The target, a TfoX N-terminal domain-containing protein: MDVTNSNADAINTYNELAQELAATNDDVTLGKMFGMPCINVNRKAFAGLFQDDMVFKLTGDAHAQALQLEGARLFDPSNMGRPMKEWVQVPFAHAASWAGMAAHALAYVGKR

The starting binder, an antibody Fv: VH: EVTLKESGPALVKPTQTLTLTCTFSGFSLSTSNIGVGWIRQPPGKALEWLANIYSNDDKDYNPSLKNRLTISKDTSKNQVVLTMTNMDPVDTATYYCARIYRTRFDVWGQGTMVTVSS VL: DIQMTQSPSSLSASVGDRVTITCLASEDNEIAFAWYQQKPGKAPKLLIYAADILESGVPSRFSGSGSGTDYTLTISSLQPEDFATYYCQQASNYQVTFGGGTKVEIK

In silico complex, binder last:
Amino acid sequence: MDVTNSNADAINTYNELAQELAATNDDVTLGKMFGMPCINVNRKAFAGLFQDDMVFKLTGDAHAQALQLEGARLFDPSNMGRPMKEWVQVPFAHAASWAGMAAHALAYVGKR
Amino acid sequence: EVTLKESGPALVKPTQTLTLTCTFSGFSLSTSNIGVGWIRQPPGKALEWLANIYSNDDKDYNPSLKNRLTISKDTSKNQVVLTMTNMDPVDTATYYCARIYRTRFDVWGQGTMVTVSS
Amino acid sequence: DIQMTQSPSSLSASVGDRVTITCLASEDNEIAFAWYQQKPGKAPKLLIYAADILESGVPSRFSGSGSGTDYTLTISSLQPEDFATYYCQQASNYQVTFGGGTKVEIK
């Protein structure tokens, strides 16, 4: 799987979104953690790229709505059934929803 | 089942280049979200991160040491190599390699002690 | 520049005590925040990852908490085998940073 057109498309889609967020929000910066690209507000990570999917720190209605997308799930960094409660992994198949989820995550984490 | 082992010289003279090899088994750097990192620990002191290399050949270096470090991999040999130039007595430490699995150093080698003295 | 302040640098406690170790991070990335235990002469061992998820095989008396800049490792009832040095670790902004360590001594 790992070398497919979908992987390159996911990376490009993420990069365009991340660069737009950083360009339009003074407090947003781009980074990496253990090679995983991430997006930060005021030095706090709120989104990232994991494999072909995005992960978003969400709460409330945005969290619930993200989980209703087919194939979405709580982010499980161990892959051992111990997912993080506030982080939702949203497949590339729903990339059209990524910008909206990023906006909610930015608002949630930026207020903290 | 996952193991890593550091190898290299125990003694290095000041100004020389140190080359350390991490040989591992039970995983492959052809798998996504996997990497190997190097961490050192001077005697009696804290852990200090040096460098990471990932399956996609991306690399991260400790910015205070970046001009002295080079990390590379040979996926077919299950090896990662760290080179550190211009060694100094303050670089005396135990050097560890560790597997990066997703977001953590989950398995560590036993470490190898490197002494830098004239 | 990423800063990590771990406190205390050392502590002494009795078997059965509750022990708390704190790390203040200049960056907040709970996904890549971890705690390690290191016994004398041994390599570090992962205890907790993603701030509060216990690594397999680690006793349940260990727990992690926190987000933002404040992270805490708690040992709910200290045991003789918990004599060790503990390190927090943050990964953010293309770097990995360890705390200065906390040496836990058993009275």
């Amino acid at each position: 799987m790992d070398v497919t057109n979908s992987n390159a498309d996911a990376i490009n889609t993420y990069n365009e979104l991340a660069q737009e967020l950083a360009a339009t929000n003074d407090d947003v910066t781009l980074g990496k953690m253990f090679g995983m690209p991430c997006i930060n507000v005021n030095r706090k990570a709120f989104a990232g790229l994991f494999q072909d999917d995005m992960v978003f720190k969400l709460t409330g209605d945005a969290h619930a709505q993200a989980l209703q997308l087919e194939g979405a799930r709580l982010f499980d960094p161990s892959n051992m059934g111990r997912p993080m409660k506030e982080w939702v992994q949203v497949p590339f198949a729903h990339a059209a929803s990524w910008a909206g989820m990023a906006a909610h995550a930015l608002a949630y984490v930026g207020k903290r | 089942e996952v193991t890593l082992k550091e190898s290299g010289p125990a003694l290095v003279k000041p100004t020389q280049t140190l080359t350390l090899t991490c040989t591992f088994s039970g995983f492959s750097l052809s798998t996504s979200n996997i990497g190997v990192g190097w961490i050192r620990q001077p005697p009696g002191k804290a852990l200090e991160w040096l460098a990471n290399i990932y399956s996609n050949d991306d690399k991260d270096y400790n910015p205070s040491l970046k001009n002295r470090l080079t990390i590379s991999k040979d996926t077919s040999k299950n090896q990662v190599v760290l080179t550190m130039t211009n060694m100094d007595p303050v670089d005396t430490a135990t050097y560890y390699c560790a597997r990066i699995y997703r977001t953590r150093f989950d398995v560590w080698g036993q470490g190898t002690m490197v002494t830098v003295s004239s | 520049d990423i800063q990590m302040t771990q406190s205390p640098s050392s502590l002494s406690a009795s078997v059965g005590d509750r022990v708390t170790i704190t790390c203040l991070a200049s960056e907040d990335n709970e996904i890549a925040f971890a705690w390690y235990q290191q016994k004398p002469g041994k390599a570090p061992k992962l205890l907790i990852y993603a701030a509060d998820i216990l690594e397999s095989g680690v006793p349940s008396r260990f727990s992690g908490s926190g987000s933002g800049t404040d992270y805490t490792l708690t040992i709910s009832s200290l045991q003789p085998e918990d004599f060790a040095t503990y390190y927090c670790q943050q990964a953010s902004n293309y770097q990995v940073t360890f705390g200065g360590g906390t040496k836990v001594e058993i009275k």

The site spanned several strands and loops of the target. Its Phe34 sat between the two antibody chains, while Met33, Phe75, Met84 and Trp87 offered a hydrophobic patch to the light chain. Lys32, Arg43 and Lys57 supplied positive charges, and a loop presented Pro77, Ser78 and Arg82.

Binder residues are labelled heavy or light here, and unlabelled residues belong to the target. Numbering runs sequentially along each chain, with no antibody scheme. All structures and binding effects were computed, so however believable, they remain unmeasured predictions. Each design was made from the best one so far, called the template.

The first design, light Y49F/I53T/L54I, reduced predicted engagement with the target. Light Phe49, in the framework, still lay against Pro77 and Ser78 but lacked the hydroxyl that had hydrogen-bonded to Ser78. In CDR-L2, light Thr53 stayed against Arg82, and light Ile54 gained a backbone hydrogen bond to it. The missing hydroxyl was a plausible cost, though it was not tested alone.

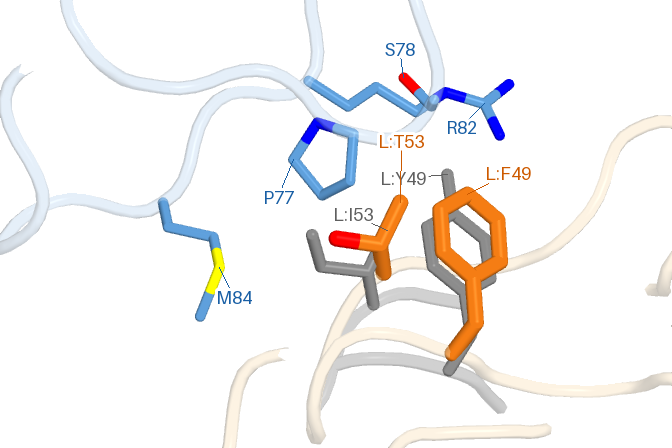
Light Y49F/I53T near Pro77, Ser78 and Arg82, with old side chains in gray, new ones in orange and target residues in blue. Throughout, dashed lines are the polar contacts of just the one model drawn; the description keeps to bonds found in a majority of the models.

Heavy D58S with light A50E/S92E made the binder far inferior to the template in modelled binding. Heavy Ser58, in CDR-H2, replaced a salt bridge to Lys32 with a hydrogen bond. Light Glu50 met Pro77 and Ser78 where alanine had met Met84, and light Glu92 only grazed the target. The binder shifted, and heavy Arg102 lost Phe50 and Pro77.

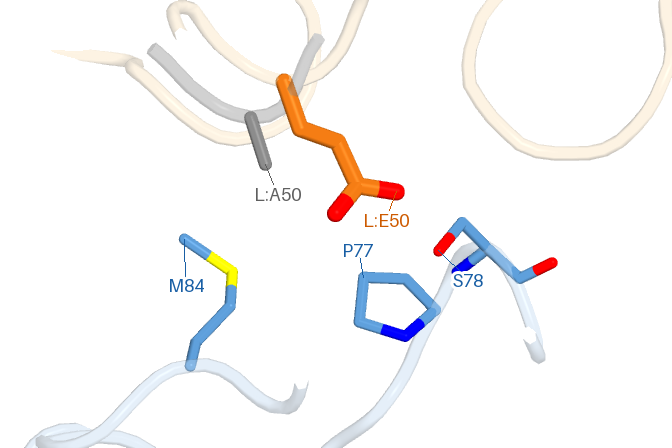
Light A50E beside Pro77, Ser78 and Met84.

For heavy N33G with light E30D/S92A, predicted binding was higher. In CDR-L1, light Asp30 kept the Lys57 salt bridge, the Trp87 hydrogen bond and the Met84 contact, but the shorter acid no longer sat close to Glu86, which may have eased repulsion. Heavy Gly33 gave up Phe50 and Gln51, and light Ala92 remained peripheral. All three edits entered the template.

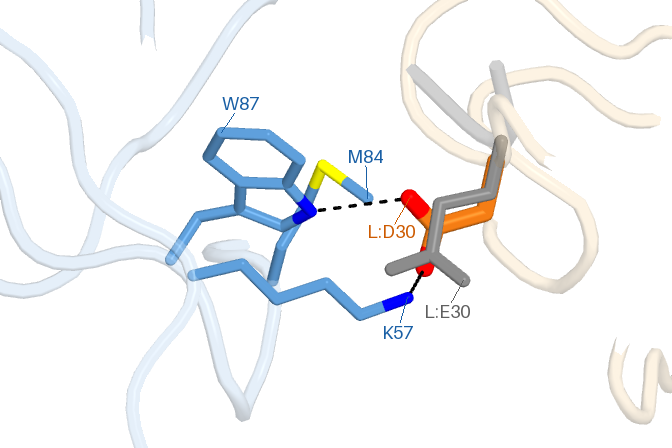
Light E30D with Lys57, Met84 and Trp87.

Once heavy Y54S/N56Y was introduced into CDR-H2, the computed interaction weakened sharply. Heavy Tyr54 had covered Phe34 and Gly35 and hydrogen-bonded to the Gly35 backbone, whereas heavy Asn56 had no stable partner. The new binder could not be placed reliably, so the loss of that ring is only a suspected cause.

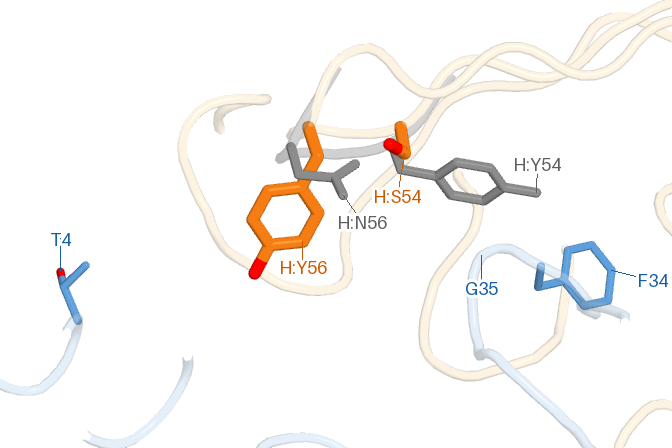
Heavy Y54S/N56Y near Thr4, Phe34 and Gly35.

The variant carrying heavy Y54S/S55Y and light S56Y was predicted to perform far worse than the template. Heavy Ser54 scarcely reached Phe34 and Gly35, and neither new tyrosine found a substantial contact. A salt bridge appeared between heavy Asp60 and Lys32, but apparently could not make up for the lost aromatic packing.

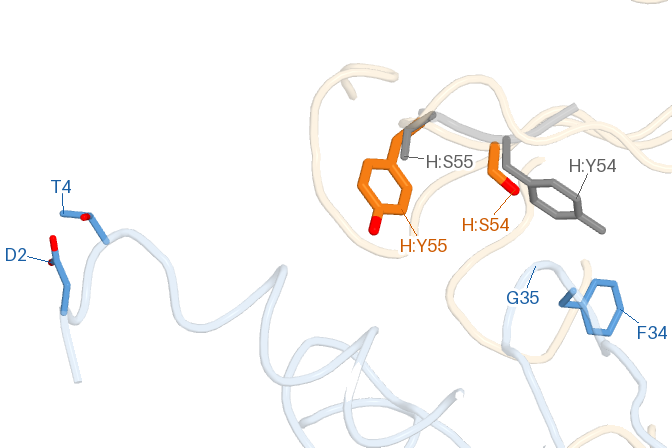
Heavy Y54S/S55Y with Asp2, Thr4, Phe34 and Gly35.

The effect of light A91Y/A92F, in CDR-L3, was a steep drop in expected engagement. Light Ala91 had rested against Phe34, and light Ala92 had brushed Lys32 and Met33. No trustworthy arrangement emerged for the variant. Two large rings may have crowded a space that had held two methyl groups.

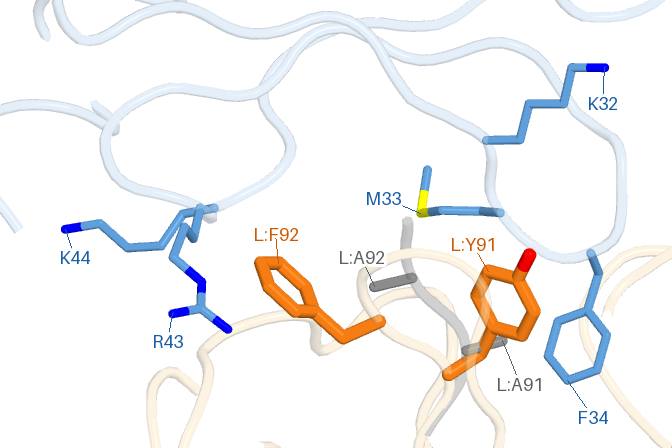
Light A91Y/A92F around Lys32, Met33 and Phe34.

In predicted binding, light I31F/E55N left the binder far behind the template. Light Ile31 had nestled among Met33, Phe75, Met84 and Trp87, while light Glu55 had only skimmed Arg82. A rigid ring might fit that patch less well than a branched aliphatic side chain, but the modelled complex was too uncertain to show it.

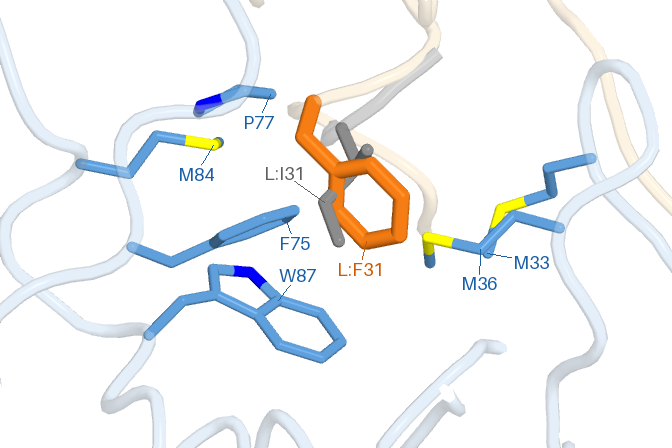
Light I31F among Met33, Phe75, Met84 and Trp87.

For heavy S32K/Y54V, computed binding was much lower. Heavy Val54 still touched Gly35 but lost both the hydrogen bond to its backbone and the packing against Phe34. Heavy Lys32, in CDR-H1, made only glancing contacts. Valine is hydrophobic, but it lacks the reach and hydroxyl that probably made tyrosine useful here.

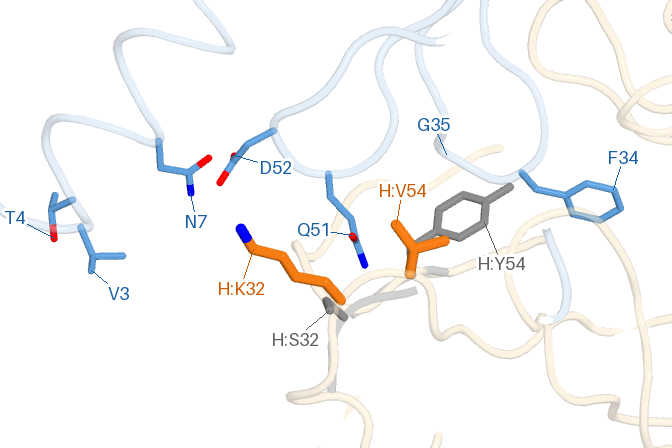
Heavy S32K/Y54V with Phe34, Gly35, Gln51 and Asp52.

With heavy Y101K and light Y49W in place, the predicted interaction became far weaker. Both tyrosines had leaned on Ser78, and light Tyr49 had also hydrogen-bonded to it and touched Pro77. Adding a charge and a bulkier ring may have disturbed the fit to this loop, although no dependable structure was obtained.

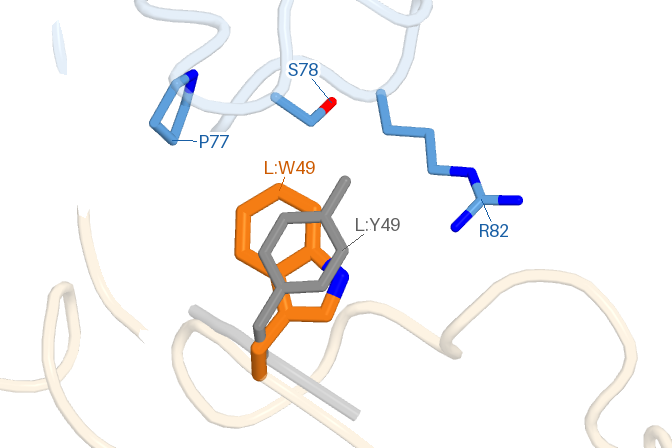
Light Y49W beside Pro77, Ser78 and Arg82.

The design with heavy R102Y and light Y94F was expected to bind far worse than the template. Heavy Tyr102, in CDR-H3, retained Phe50 and Pro77, and light Phe94 retained Gly31 and Lys32. Elsewhere, heavy Arg104 and light Tyr49 stopped packing against Ser78, but the contacts at the edited positions did not explain so large a fall.

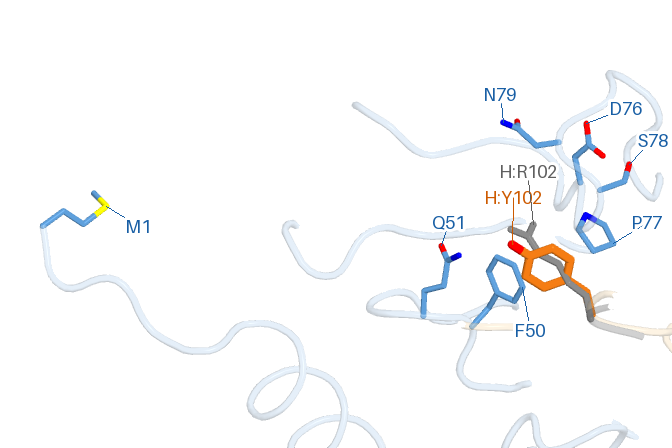
Heavy R102Y near Phe50, Pro77 and Ser78.

Heavy R102Q with light D30E/I31L reduced modelled engagement. Heavy Gln102 held Phe50 but lost Pro77, and its loop stopped packing against Ser78. Light Leu31 kept the same hydrophobic partners as isoleucine. Light Glu30 brought its charge back near Glu86, consistent with the suspected repulsion without isolating it.

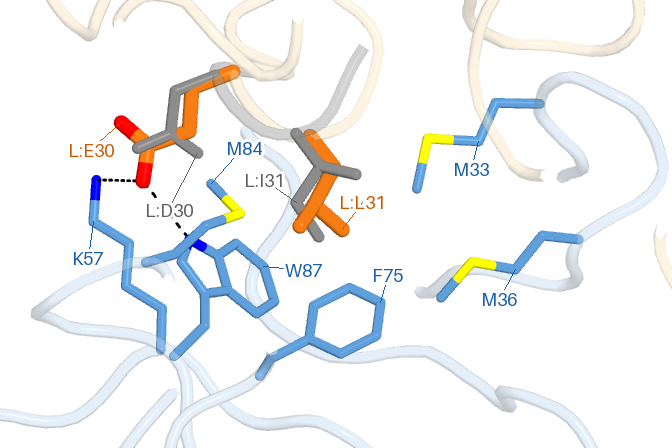
Light D30E/I31L with Met33, Lys57, Phe75, Met84 and Trp87.

Heavy N56R with light E27Q made predicted binding far inferior to the template's. Light Gln27 still lay along Arg43 but, being neutral, could not keep the salt bridge. Heavy Arg56 merely brushed Ile11. Both edits made the binder more positive, which may have suited this lysine- and arginine-rich site poorly.

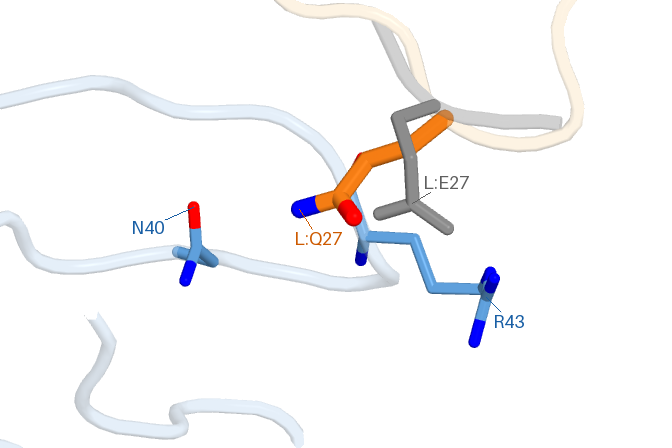
Light E27Q beside Asn40 and Arg43.

For heavy S55N/R102W, expected binding was much lower. Heavy Trp102 kept Phe50 and Pro77, added Gln51 and hydrogen-bonded to the Pro77 backbone, while heavy Asn55 found no steady partner. Against those gains, heavy Arg104 lost Ser78 and light Asp30 came near Glu86. These indirect changes offered a partial explanation at most.

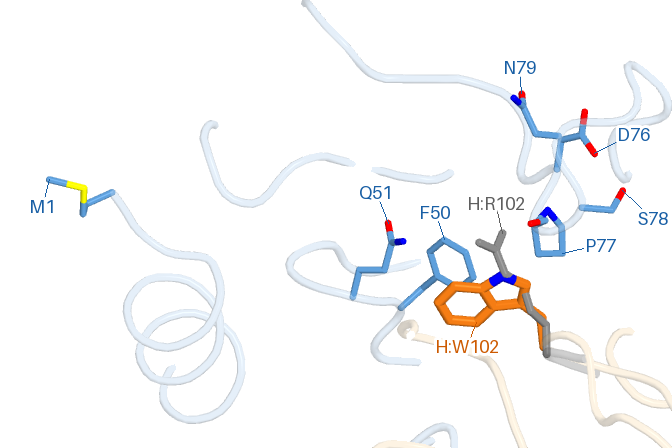
Heavy R102W with Phe50, Gln51 and Pro77.

Once light A32G/D52S was introduced, the predicted interaction strengthened. Light Ala32 had pressed against Met33 and Phe34, which glycine hardly touched, and light position 52 had no stable contact before or after. The salt bridges from light Glu27 to Arg43 and light Asp28 to Arg112 disappeared. The contacts thus did not explain the gain, though removing a methyl group may have relieved crowding. Both edits joined the template.

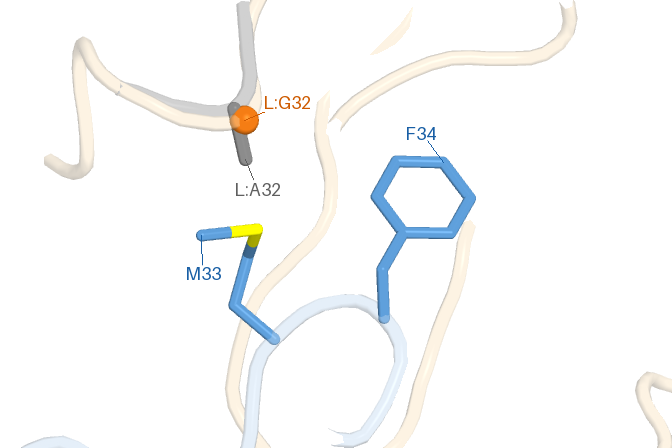
Light A32G next to Met33 and Phe34.

The variant with heavy R104F and light I31L/S52D performed far worse than the template in the predictions. The binder docked differently: light Leu31 kept Met33 but lost Phe75, Met84 and Trp87. Heavy Phe104 lost the arginine's faint contacts, and light Asp52 made no steady ones. Leucine had reached the whole patch earlier, so it could not simply be blamed for the move.

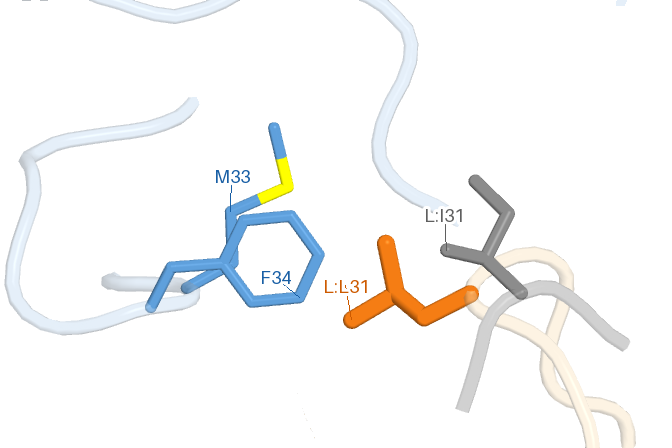
Light I31L near Met33 and Phe34, with the old binder overlaid on the new pose.

Heavy T103I with light I53Q/A91F greatly reduced computed engagement. Heavy Ile103 exchanged Met33 for Phe34 and Met36, light Gln53 traded packing against Arg82 for hydrogen bonds along that loop, and light Phe91 stayed on Met33 and Phe34. The binder shifted, breaking the hydrogen bonds from heavy Tyr54 to Gly35 and light Asp28 to Arg43. Extra bulk around Phe34 may have displaced it.

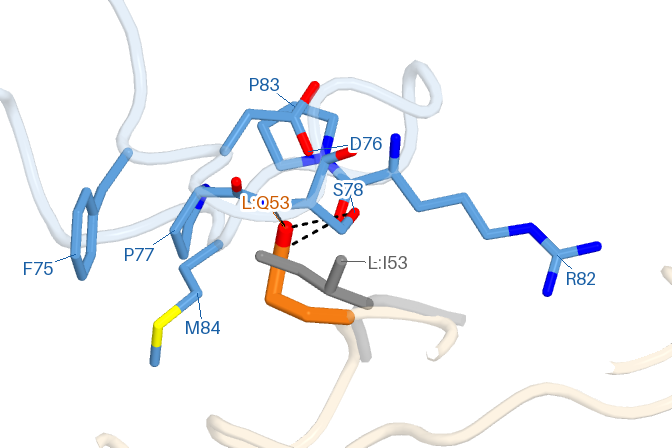
Light I53Q with Pro77, Ser78 and Arg82, the old binder superimposed on the new pose.

In modelled binding, light G32A/A92S left the binder far below the template. These reversions restored the packing of light Ala32 against Met33 and Phe34, while light Ser92 stayed marginal. Light Asp28 regained its Arg112 salt bridge, but light Asn29 lost Ala45. The result fitted a preference for glycine at light position 32, although the serine could also have contributed.

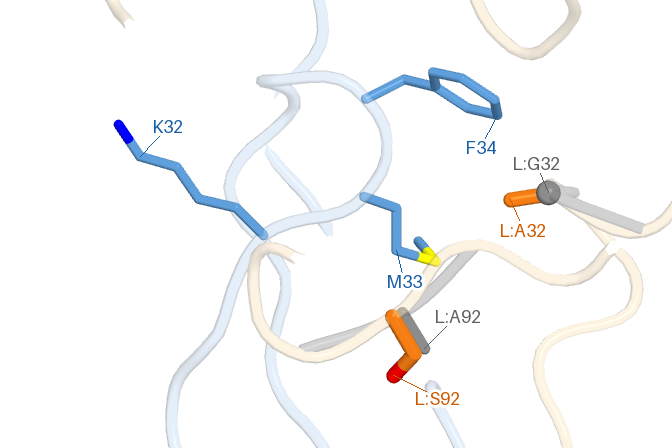
Light G32A/A92S beside Lys32, Met33 and Phe34.

For heavy R104A with light Y94N, predicted binding was higher. Light Asn94 gave up Gly31 but kept the packing and backbone pairing with Lys32, and its amide added a hydrogen bond to that backbone. Heavy Ala104 replaced a long, positive side chain that had only grazed the target, and heavy Tyr101 settled against Ser78, hydrogen-bonding to its backbone. Either edit could have helped, and both were kept.

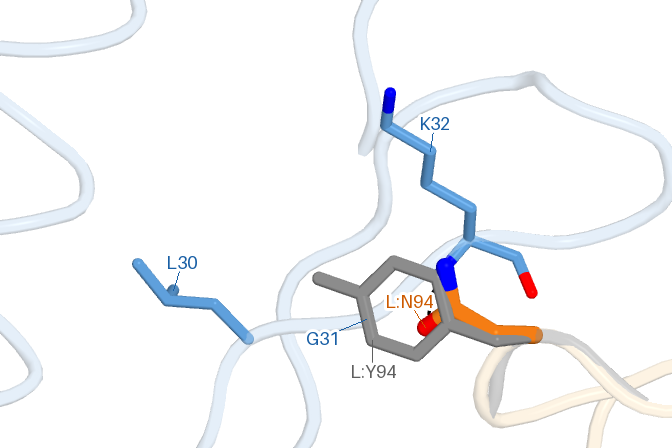
Light Y94N with Leu30, Gly31 and Lys32.

That design was the best overall, with a confidently modelled interface and far better predicted binding than the start. It carried heavy N33G/R104A and light E30D/A32G/D52S/S92A/Y94N.

Its sequence: VH: EVTLKESGPALVKPTQTLTLTCTFSGFSLSTSGIGVGWIRQPPGKALEWLANIYSNDDKDYNPSLKNRLTISKDTSKNQVVLTMTNMDPVDTATYYCARIYRTAFDVWGQGTMVTVSS VL: DIQMTQSPSSLSASVGDRVTITCLASEDNDIGFAWYQQKPGKAPKLLIYAASILESGVPSRFSGSGSGTDYTLTISSLQPEDFATYYCQQAANNQVTFGGGTKVEIK

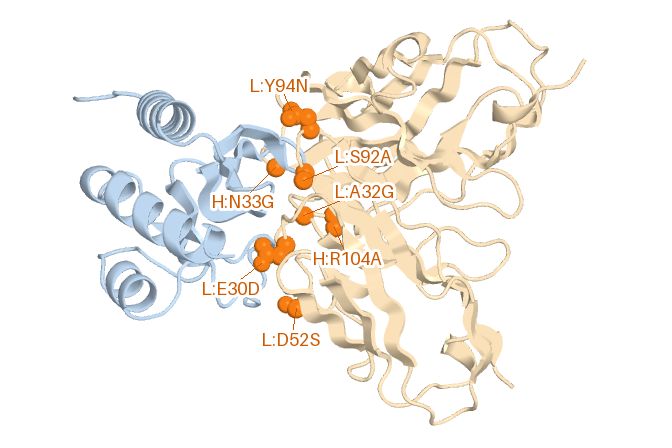
The whole final complex, with the target in pale blue, the binder in pale orange and side chains that differ from the start as orange spheres.

For this target, the predictions favored enclosing Phe34 without crowding it. Heavy Tyr54, Ile100 and Phe105 formed the enclosure with light Gln89, Ala91 and Val96, and light Gly32 left room beside it. Light Ile31 supplied a branched hydrophobic side chain for Met33, Phe75, Met84 and Trp87.

The favored polar contacts were short acids, light Asp30 for Lys57 and heavy Asp58 for Lys32, along with backbone pairing from light Asp28 to Arg43 and Ala45 and from light Asn93 and light Asn94 to Lys32. Light Tyr49 and heavy Tyr101 held Ser78, while heavy Arg102 spanned Phe50 and Pro77.

Because edits always came in groups, the warnings are inferences too. The predictions argued against shrinking heavy Tyr54, replacing heavy Arg102 or light Tyr49, and putting aromatic rings at light positions 31 or 91. They also disfavored new contacts that came with a shift in the binder's position.